# Shaping a miniprotein against bacterial dihydrofolate reductase

A phenylalanine on a helix of bacterial dihydrofolate reductase offers its ring to a binder, with a proline and a histidine nearby and charged residues around the rim. We approach this site with an 88-residue miniprotein.

Target: MVSVSIIVAASENNVIGRGNELVWHIPEDFRYFKEKTSGKPCIMGRKTFQSILDQLGKPLPKRTNIVVTRSDYAHDGAISCHSLDAAINQAKSEQPDEIMICGGQQIYKQALVDGLVDKIYLTRVLETYEGDAFFPELDESLWNKTEERKSQTTSPPCLFQVFEKT

Starting binder: MRKVLRAFLYSVIMPGDYTPEERAALAREVRSAPGARSEIAAELRRMGLAGLSDEEIERLADALASGPYARVFRSFEEALRFIREERR

Folding the sequences together gives this model.
């Protein structure tokens, strides 16, 4: 049975983005993201994929990049799907043990509402930020925090949290 | 231009995501532009990398703007250690 996970970094006020850009640049969180996603199929919205292209100059390396979009969007380094369900089916064709949902706001919301997610890797950035994209509040009756670790970085400090479905 | 500069800087932060050839190509493009050192420092500040002081940003910009003998770091931690060990 393949598991479906969200990975996200969100501020104290649940900001995850501003104008198609990352709001912060925290190397420790970048390494955590790479650690959790390496070798796994990664599902994301088009805006998140474009942000990755803008920051790295290329898609996420050594990971299948699957982009959910209703448009005819195409990129040599990614597979486009017209729905989250289609993207999950595409990811399953690789027979992975874990599928990673990497954002943005609409994709996170749909995955949670549709009951598709088994685990959430949440980096809580311990500051408030202005932004226009948000991570939904988790229903505490559905999610059990199983891990929490403080970051070594202190500007800003973060918590690396793992939530599993109860 | 800005995209190439940002990609170059991410190749320093996350060197394992880039081949040495990719990093060299990015470095050549960035360094060939006028004012490379000051552009690198400005972009590092704009990115707001956690854990770097203004002095460390200037030292990193100097190290990254160097000519053909510029240091190629194998990890972000190696780069931090290098610029911190160069402190007066």
């Amino acid at each position: 049975m393949v598991s479906v996970s969200i990975i996200v970094a969100a501020s104290e006020n649940n900001v995850i983005g501003r104008g198609n850009e990352l709001v912060w640049h925290i190397p420790e969180d970048f390494r955590y993201f790479k650690e959790k996603t390496s070798g796994k199929p990664c599902i994301m919205g088009r805006k998140t994929f474009q942000s990755i292209l803008d920051q790295l100059g290329k898609p996420l390396p050594k990971r299948t990049n699957i982009v959910v979009t209703r448009s005819d969007y195409a990129h040599d380094g990614a597979i486009s799907c017209h729905s989250l369900d289609a993207a999950i089916n595409q990811a399953k064709s690789e027979q992975p043990d874990e599928i990673m949902i990497c954002g943005g706001q609409q994709i996170y919301k749909q995955a949670l509402v549709d009951g598709l997610v088994d685990k959430i890797y949440l980096t809580r950035v311990l500051e408030t930020y202005e932004g226009d994209a948000f991570f939904p509040e988790l229903d505490e009756s559905l999610w059990n925090k199983t891990e929490e670790r403080k970051s070594q970085t202190t500007s800003p400090p973060c918590l690396f949290q793992v939530f599993e479905k109860t | 231009m800005r995209k190439v500069l940002r990609a170059f800087l991410y190749s320093v932060i996350m060197p394992g995501d880039y081949t040495p050839e990719e990093r060299a190509a990015l470095a050549r493009e960035v360094r060939s532009a006028p004012g490379a050192r000051s552009e690198i420092a400005a972009e590092l500040r704009r990115m707001g990398l956690a854990g770097l002081s203004d002095e460390e940003i200037e030292r990193l910009a100097d190290a990254l703007a160097s000519g053909p003998y510029a240091r190629v770091f194998r990890s972000f931690e190696e780069a931090l250690r290098f610029i911190r060990e160069e402190r007066r």

All the structures and binding outcomes here come from prediction, not experiment. Each variant makes one mutation in the binder and is compared with the parent, the best design so far.

## Around the target's Pro27 and Phe30

Phe76→Tyr adds a hydroxyl to a ring in the binder's fifth helix that rests on target Pro27. Computed binding is about the same, and the parent stays. Tyrosine keeps the contact, and binder Leu49 now reaches that proline too, to no clear benefit.

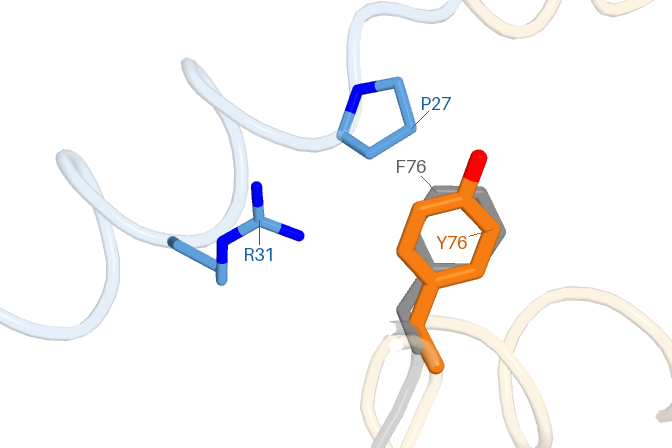
Phe76→Tyr near target Pro27 and Arg31, with the old side chain gray, the new one orange and target residues blue. These views use one predicted model apiece and draw its polar contacts as dashes; the text goes by what most predictions agree on, which may be fewer bonds.

Ala50→Leu enlarges a loop residue that only grazes the target's His25, Pro27, Thr153, Ser155 and Pro156. The variant is inferior by the score and is dropped. It has no reliable docked arrangement, perhaps because leucine needs more room than these target loops leave.

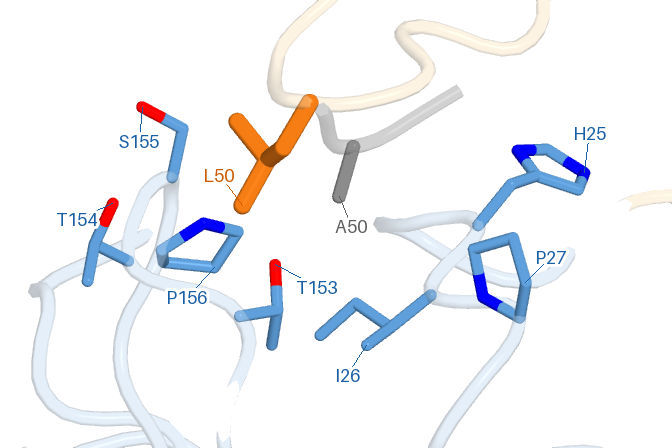
Ala50→Leu laid onto the parent's pose, among target His25 to Pro27 and Thr153 to Pro156.

Ile13→Ser replaces a first-helix side chain lying against target Pro27 and Phe30. Computed binding hardly moves, and the parent keeps isoleucine. Serine makes no lasting contact, binder Met47 loses its backbone hydrogen bond to target His25, and binder Phe76 leaves the proline. The contacts do not explain why these losses cost so little.

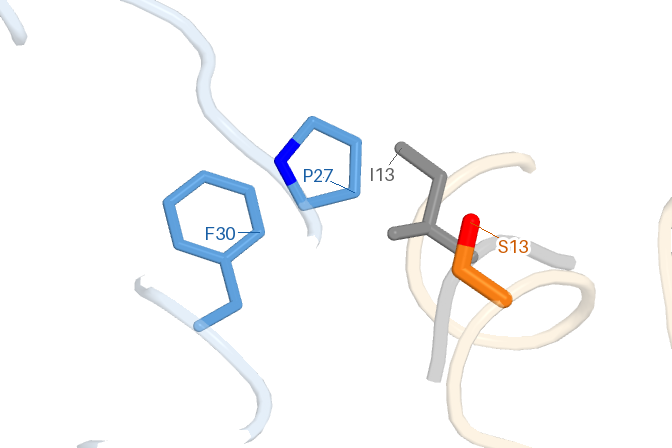
Ile13→Ser beside target Pro27 and Phe30.

## Behind the interface and along its rim

Val72→Leu alters a loop residue with no persistent contact with the target. Computed binding goes up sharply, and this variant becomes the parent. Leucine makes no such contact either, so the effect is presumably indirect: it may fill the binder's interior better and steady the binding face.

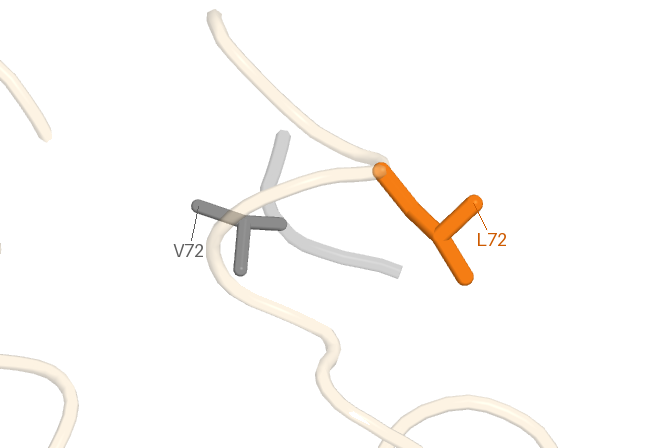
Val72→Leu, with no target residue close enough to be drawn.

Arg6→Gln removes a first-helix charge that, in this parent, forms a salt bridge with target Glu21. The variant is expected to be a weaker binder and is set aside. Glutamine only brushes target Asp54 and Gln55, and a backbone hydrogen bond between binder Ala50 and target His25 disappears. Arginine's reach and charge probably both help here.

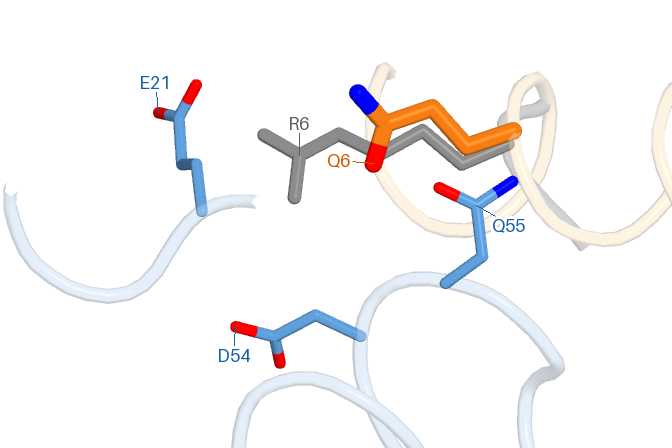
Arg6→Gln with target Glu21, Asp54 and Gln55.

Tyr18→Phe takes the hydroxyl from a loop residue that hydrogen-bonds to the backbone of target Leu56 and leans on target Lys58. The mutation is predicted to destabilize the complex greatly, so tyrosine stays. Phenylalanine packs against both residues but cannot make the hydrogen bond. Binder Arg6 also trades target Glu21 for Gln55, and binder Gly16 gains a backbone hydrogen bond to target Lys62. The hydroxyl seems to anchor the loop in a way these contacts cannot replace.

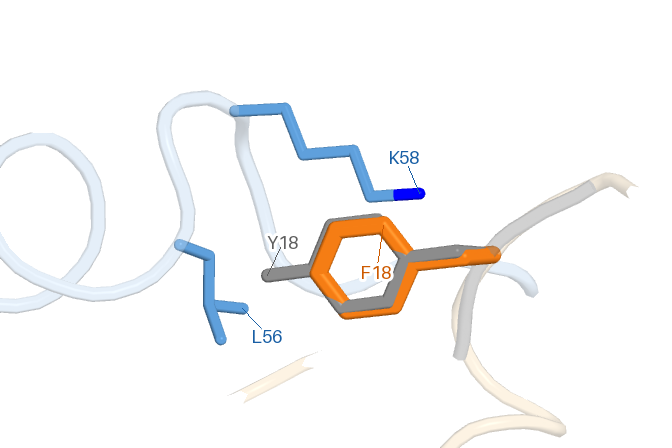
Tyr18→Phe beside target Leu56 and Lys58.

## The target's Pro27 to Lys34 helix and Leu56 to Lys58 edge

Phe76→Tyr returns, now in the parent carrying Leu72, where the ring still sits on target Pro27. This variant is superior by the score and becomes the parent. Tyrosine makes the same contact, so the interface offers no clear explanation. A mutation's value can evidently depend on its background, here perhaps through nearby Leu72.

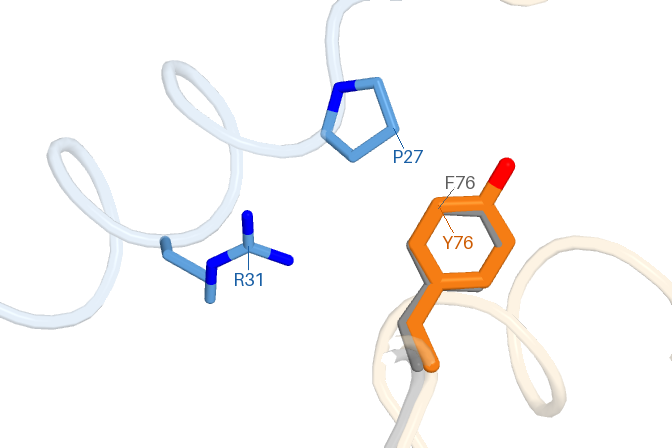
Phe76→Tyr in the Leu72 background, near target Pro27 and Arg31.

Met14→Tyr changes a loop side chain nestled against target Phe30, Arg31 and Lys34. Computed binding goes down steeply, and methionine is retained. No dependable pose emerges. Flexible methionine can follow the target's ring and the hydrocarbon stems of its basic residues, which a rigid, broader tyrosine probably cannot.

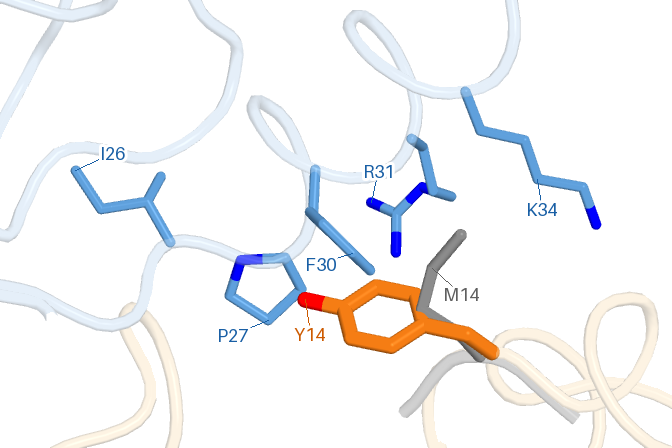
Met14→Tyr among target Ile26, Pro27, Phe30, Arg31 and Lys34.

Tyr18→Met revisits the residue that bonds to the target's Leu56 backbone and lies along its Lys58. The mutation is computed to be highly unfavorable and is discarded. The binder's placement becomes uncertain. Methionine and phenylalanine both lack the hydroxyl, which supports the idea that greasy contact alone is insufficient here.

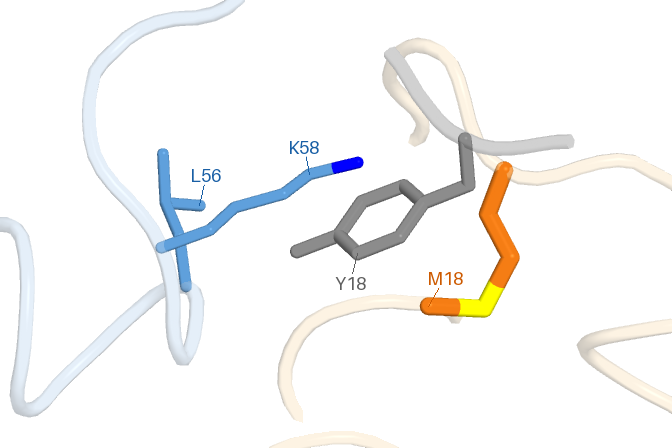
Tyr18→Met beside target Leu56 and Lys58.

## The binder loop facing the target's His25

Gly48→Lys puts a long, charged side chain where the binder just skims target His25. The variant is expected to be a much weaker binder, and glycine stays. The prediction settles on no trustworthy pose. Glycine allows backbone angles that other residues resist, and the turn out of the binder's third helix may need them.

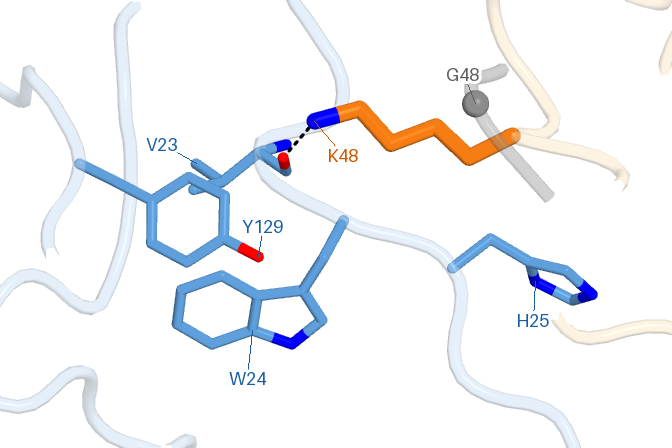
Gly48→Lys near target Val23, Trp24, His25 and Tyr129.

Leu49→Trp enlarges a side chain that lies against target His25 and Pro27. It is far inferior by the score and is not kept. Tryptophan touches both residues, but binder Met14 loses target Phe30. The bulky ring may pry the binder away from that neighboring patch.

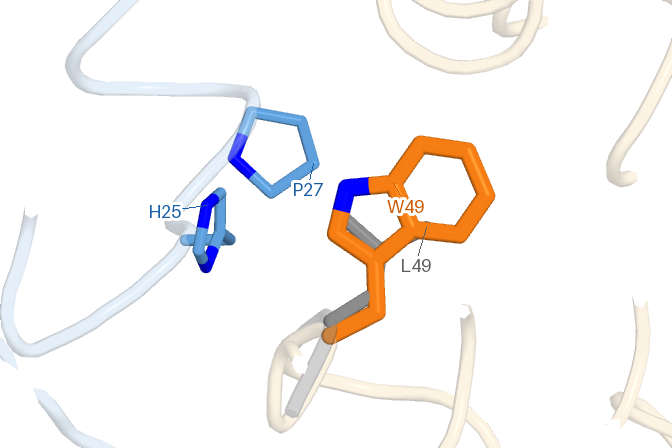
Leu49→Trp against target His25 and Pro27.

Gly51→Asp adds an acidic side chain at a position that only lightly touches target Ser155. The mutation is predicted to stabilize the complex, giving a new parent. Aspartate packs against target Thr153 and Thr154, hydrogen-bonds to the Thr154 side chain and the backbones of Thr154 and Ser155, and pairs its own backbone with that of Ser155. Binder Arg6 also gains hydrogen bonds to target His25 and Gln55. A short carboxylate suits a loop presenting hydroxyls and backbone amides, which likely accounts for the gain.

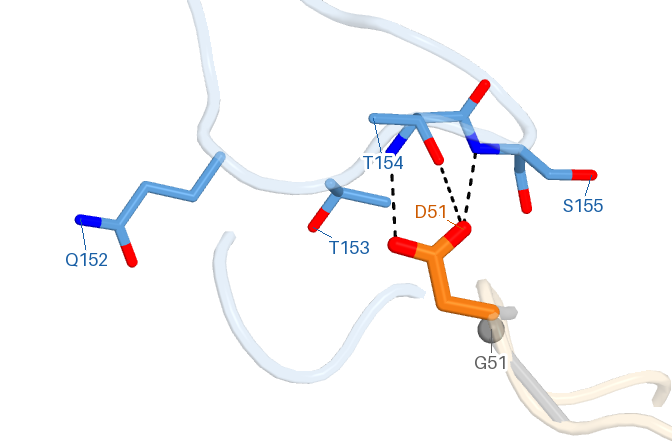
Gly51→Asp beside target Gln152, Thr153, Thr154 and Ser155.

Ala50→Leu is tested again, with the alanine now packed against target Ile26 and bonded backbone to backbone with target His25. Computed binding goes down a long way, so alanine remains. Once more there is no credible pose. Both results suggest that this loop needs a small side chain to approach the target closely.

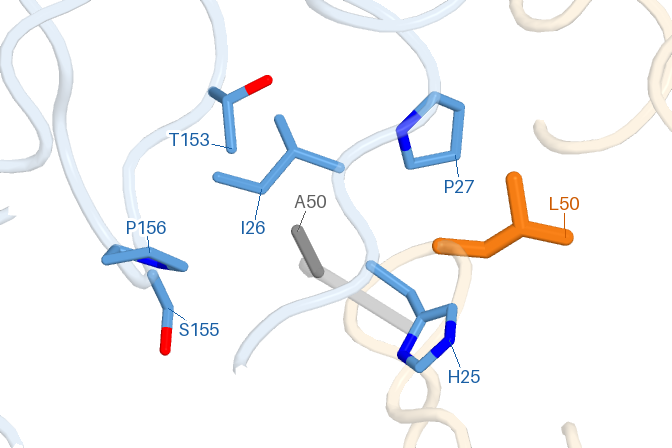
Ala50→Leu laid onto the Asp51 parent's pose, near target His25 to Pro27, Thr153, Ser155 and Pro156.

Leu49→Lys brings a charge to the side chain covering target His25 and Pro27. It is computed to be strongly unfavorable, and the parent is unchanged. The model cannot place the binder with any certainty, possibly because burying a charge here is costly. Together with the tryptophan result, this points to a spot suited to a medium-sized nonpolar residue.

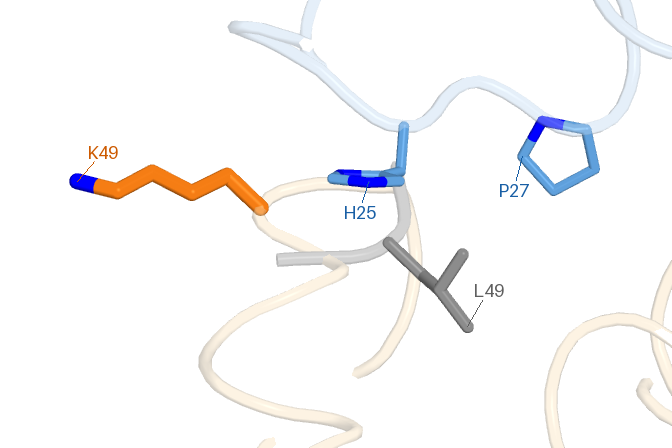
Leu49→Lys laid onto the parent's pose, beside target His25 and Pro27.

## Either side of the target's Phe30 and Lys34

Tyr10→Phe removes the hydroxyl from a first-helix ring that contacts target Phe30, Gln55 and Leu56. The two designs are level by the score, and tyrosine is left in place. Phenylalanine preserves the same packing. The ring appears to do the work here, in contrast to binder Tyr18, whose hydroxyl has a partner on the target.

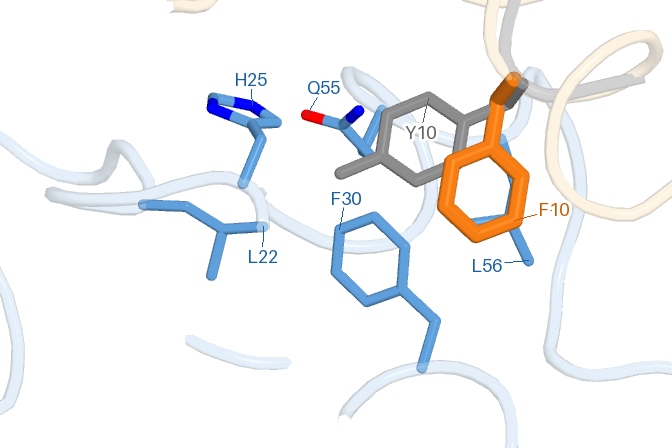
Tyr10→Phe among target Leu22, His25, Phe30, Gln55 and Leu56.

Gly16→Tyr places a large ring at a loop position that makes only glancing contact with target Lys34. The mutation is predicted to destabilize the complex severely and is not adopted. No convincing pose is found. Crowding or the loss of glycine's flexibility could disturb the loop that carries binder Met14, Asp17 and Tyr18.

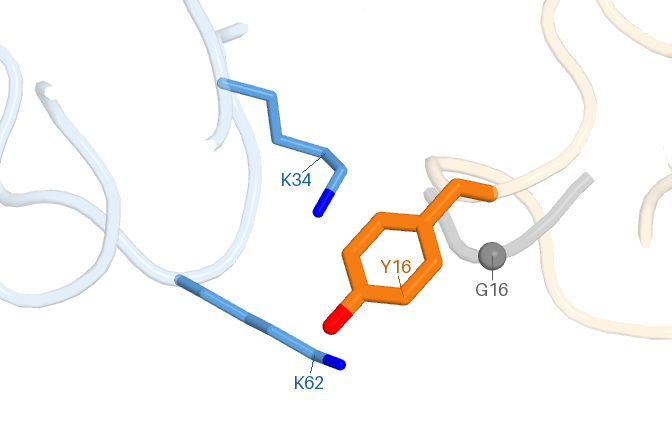
Gly16→Tyr near target Lys34 and Lys62.

## What the site asks of a binder

The best design carries Val72→Leu + Phe76→Tyr + Gly51→Asp. It is expected to be a much stronger binder than the start, and its interface is predicted with confidence.

Final binder: MRKVLRAFLYSVIMPGDYTPEERAALAREVRSAPGARSEIAAELRRMGLADLSDEEIERLADALASGPYARLFRSYEEALRFIREERR

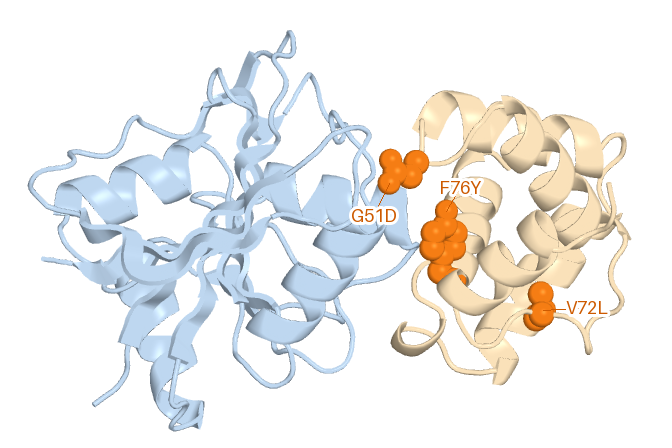
The whole final complex, with the target pale blue, the binder pale orange and the side chains that differ from the start as orange spheres.

The predictions favor well-fitted nonpolar packing over the target's His25, Pro27 and Phe30. On the binder, that means flexible Met14, medium-sized Leu49 and a ring at position 10, with or without a hydroxyl. Ile13 touches the same patch but tolerates serine in the starting design. Leucine is preferred at 72, away from the interface, and with it present tyrosine is preferred at 76.

Around that center, the models favor specific polar partners: binder Tyr18 for the target's Leu56 backbone, Asp51 for its Thr154 and Ser155, and Arg6 for the rim near its His25 and Gln55. Salt bridges from binder Lys3, Asp17, Glu22 and Glu77 to target Asp54, Lys34 and Arg63, Lys58, and Arg31, respectively, complete the modelled edge, though none of those binder positions is varied here.

The predictions argue against bulk at binder Gly16, Gly48 and Ala50, a large ring at 14 or 49, a positive charge at 49, glutamine at 6, and losing the hydroxyl at 18.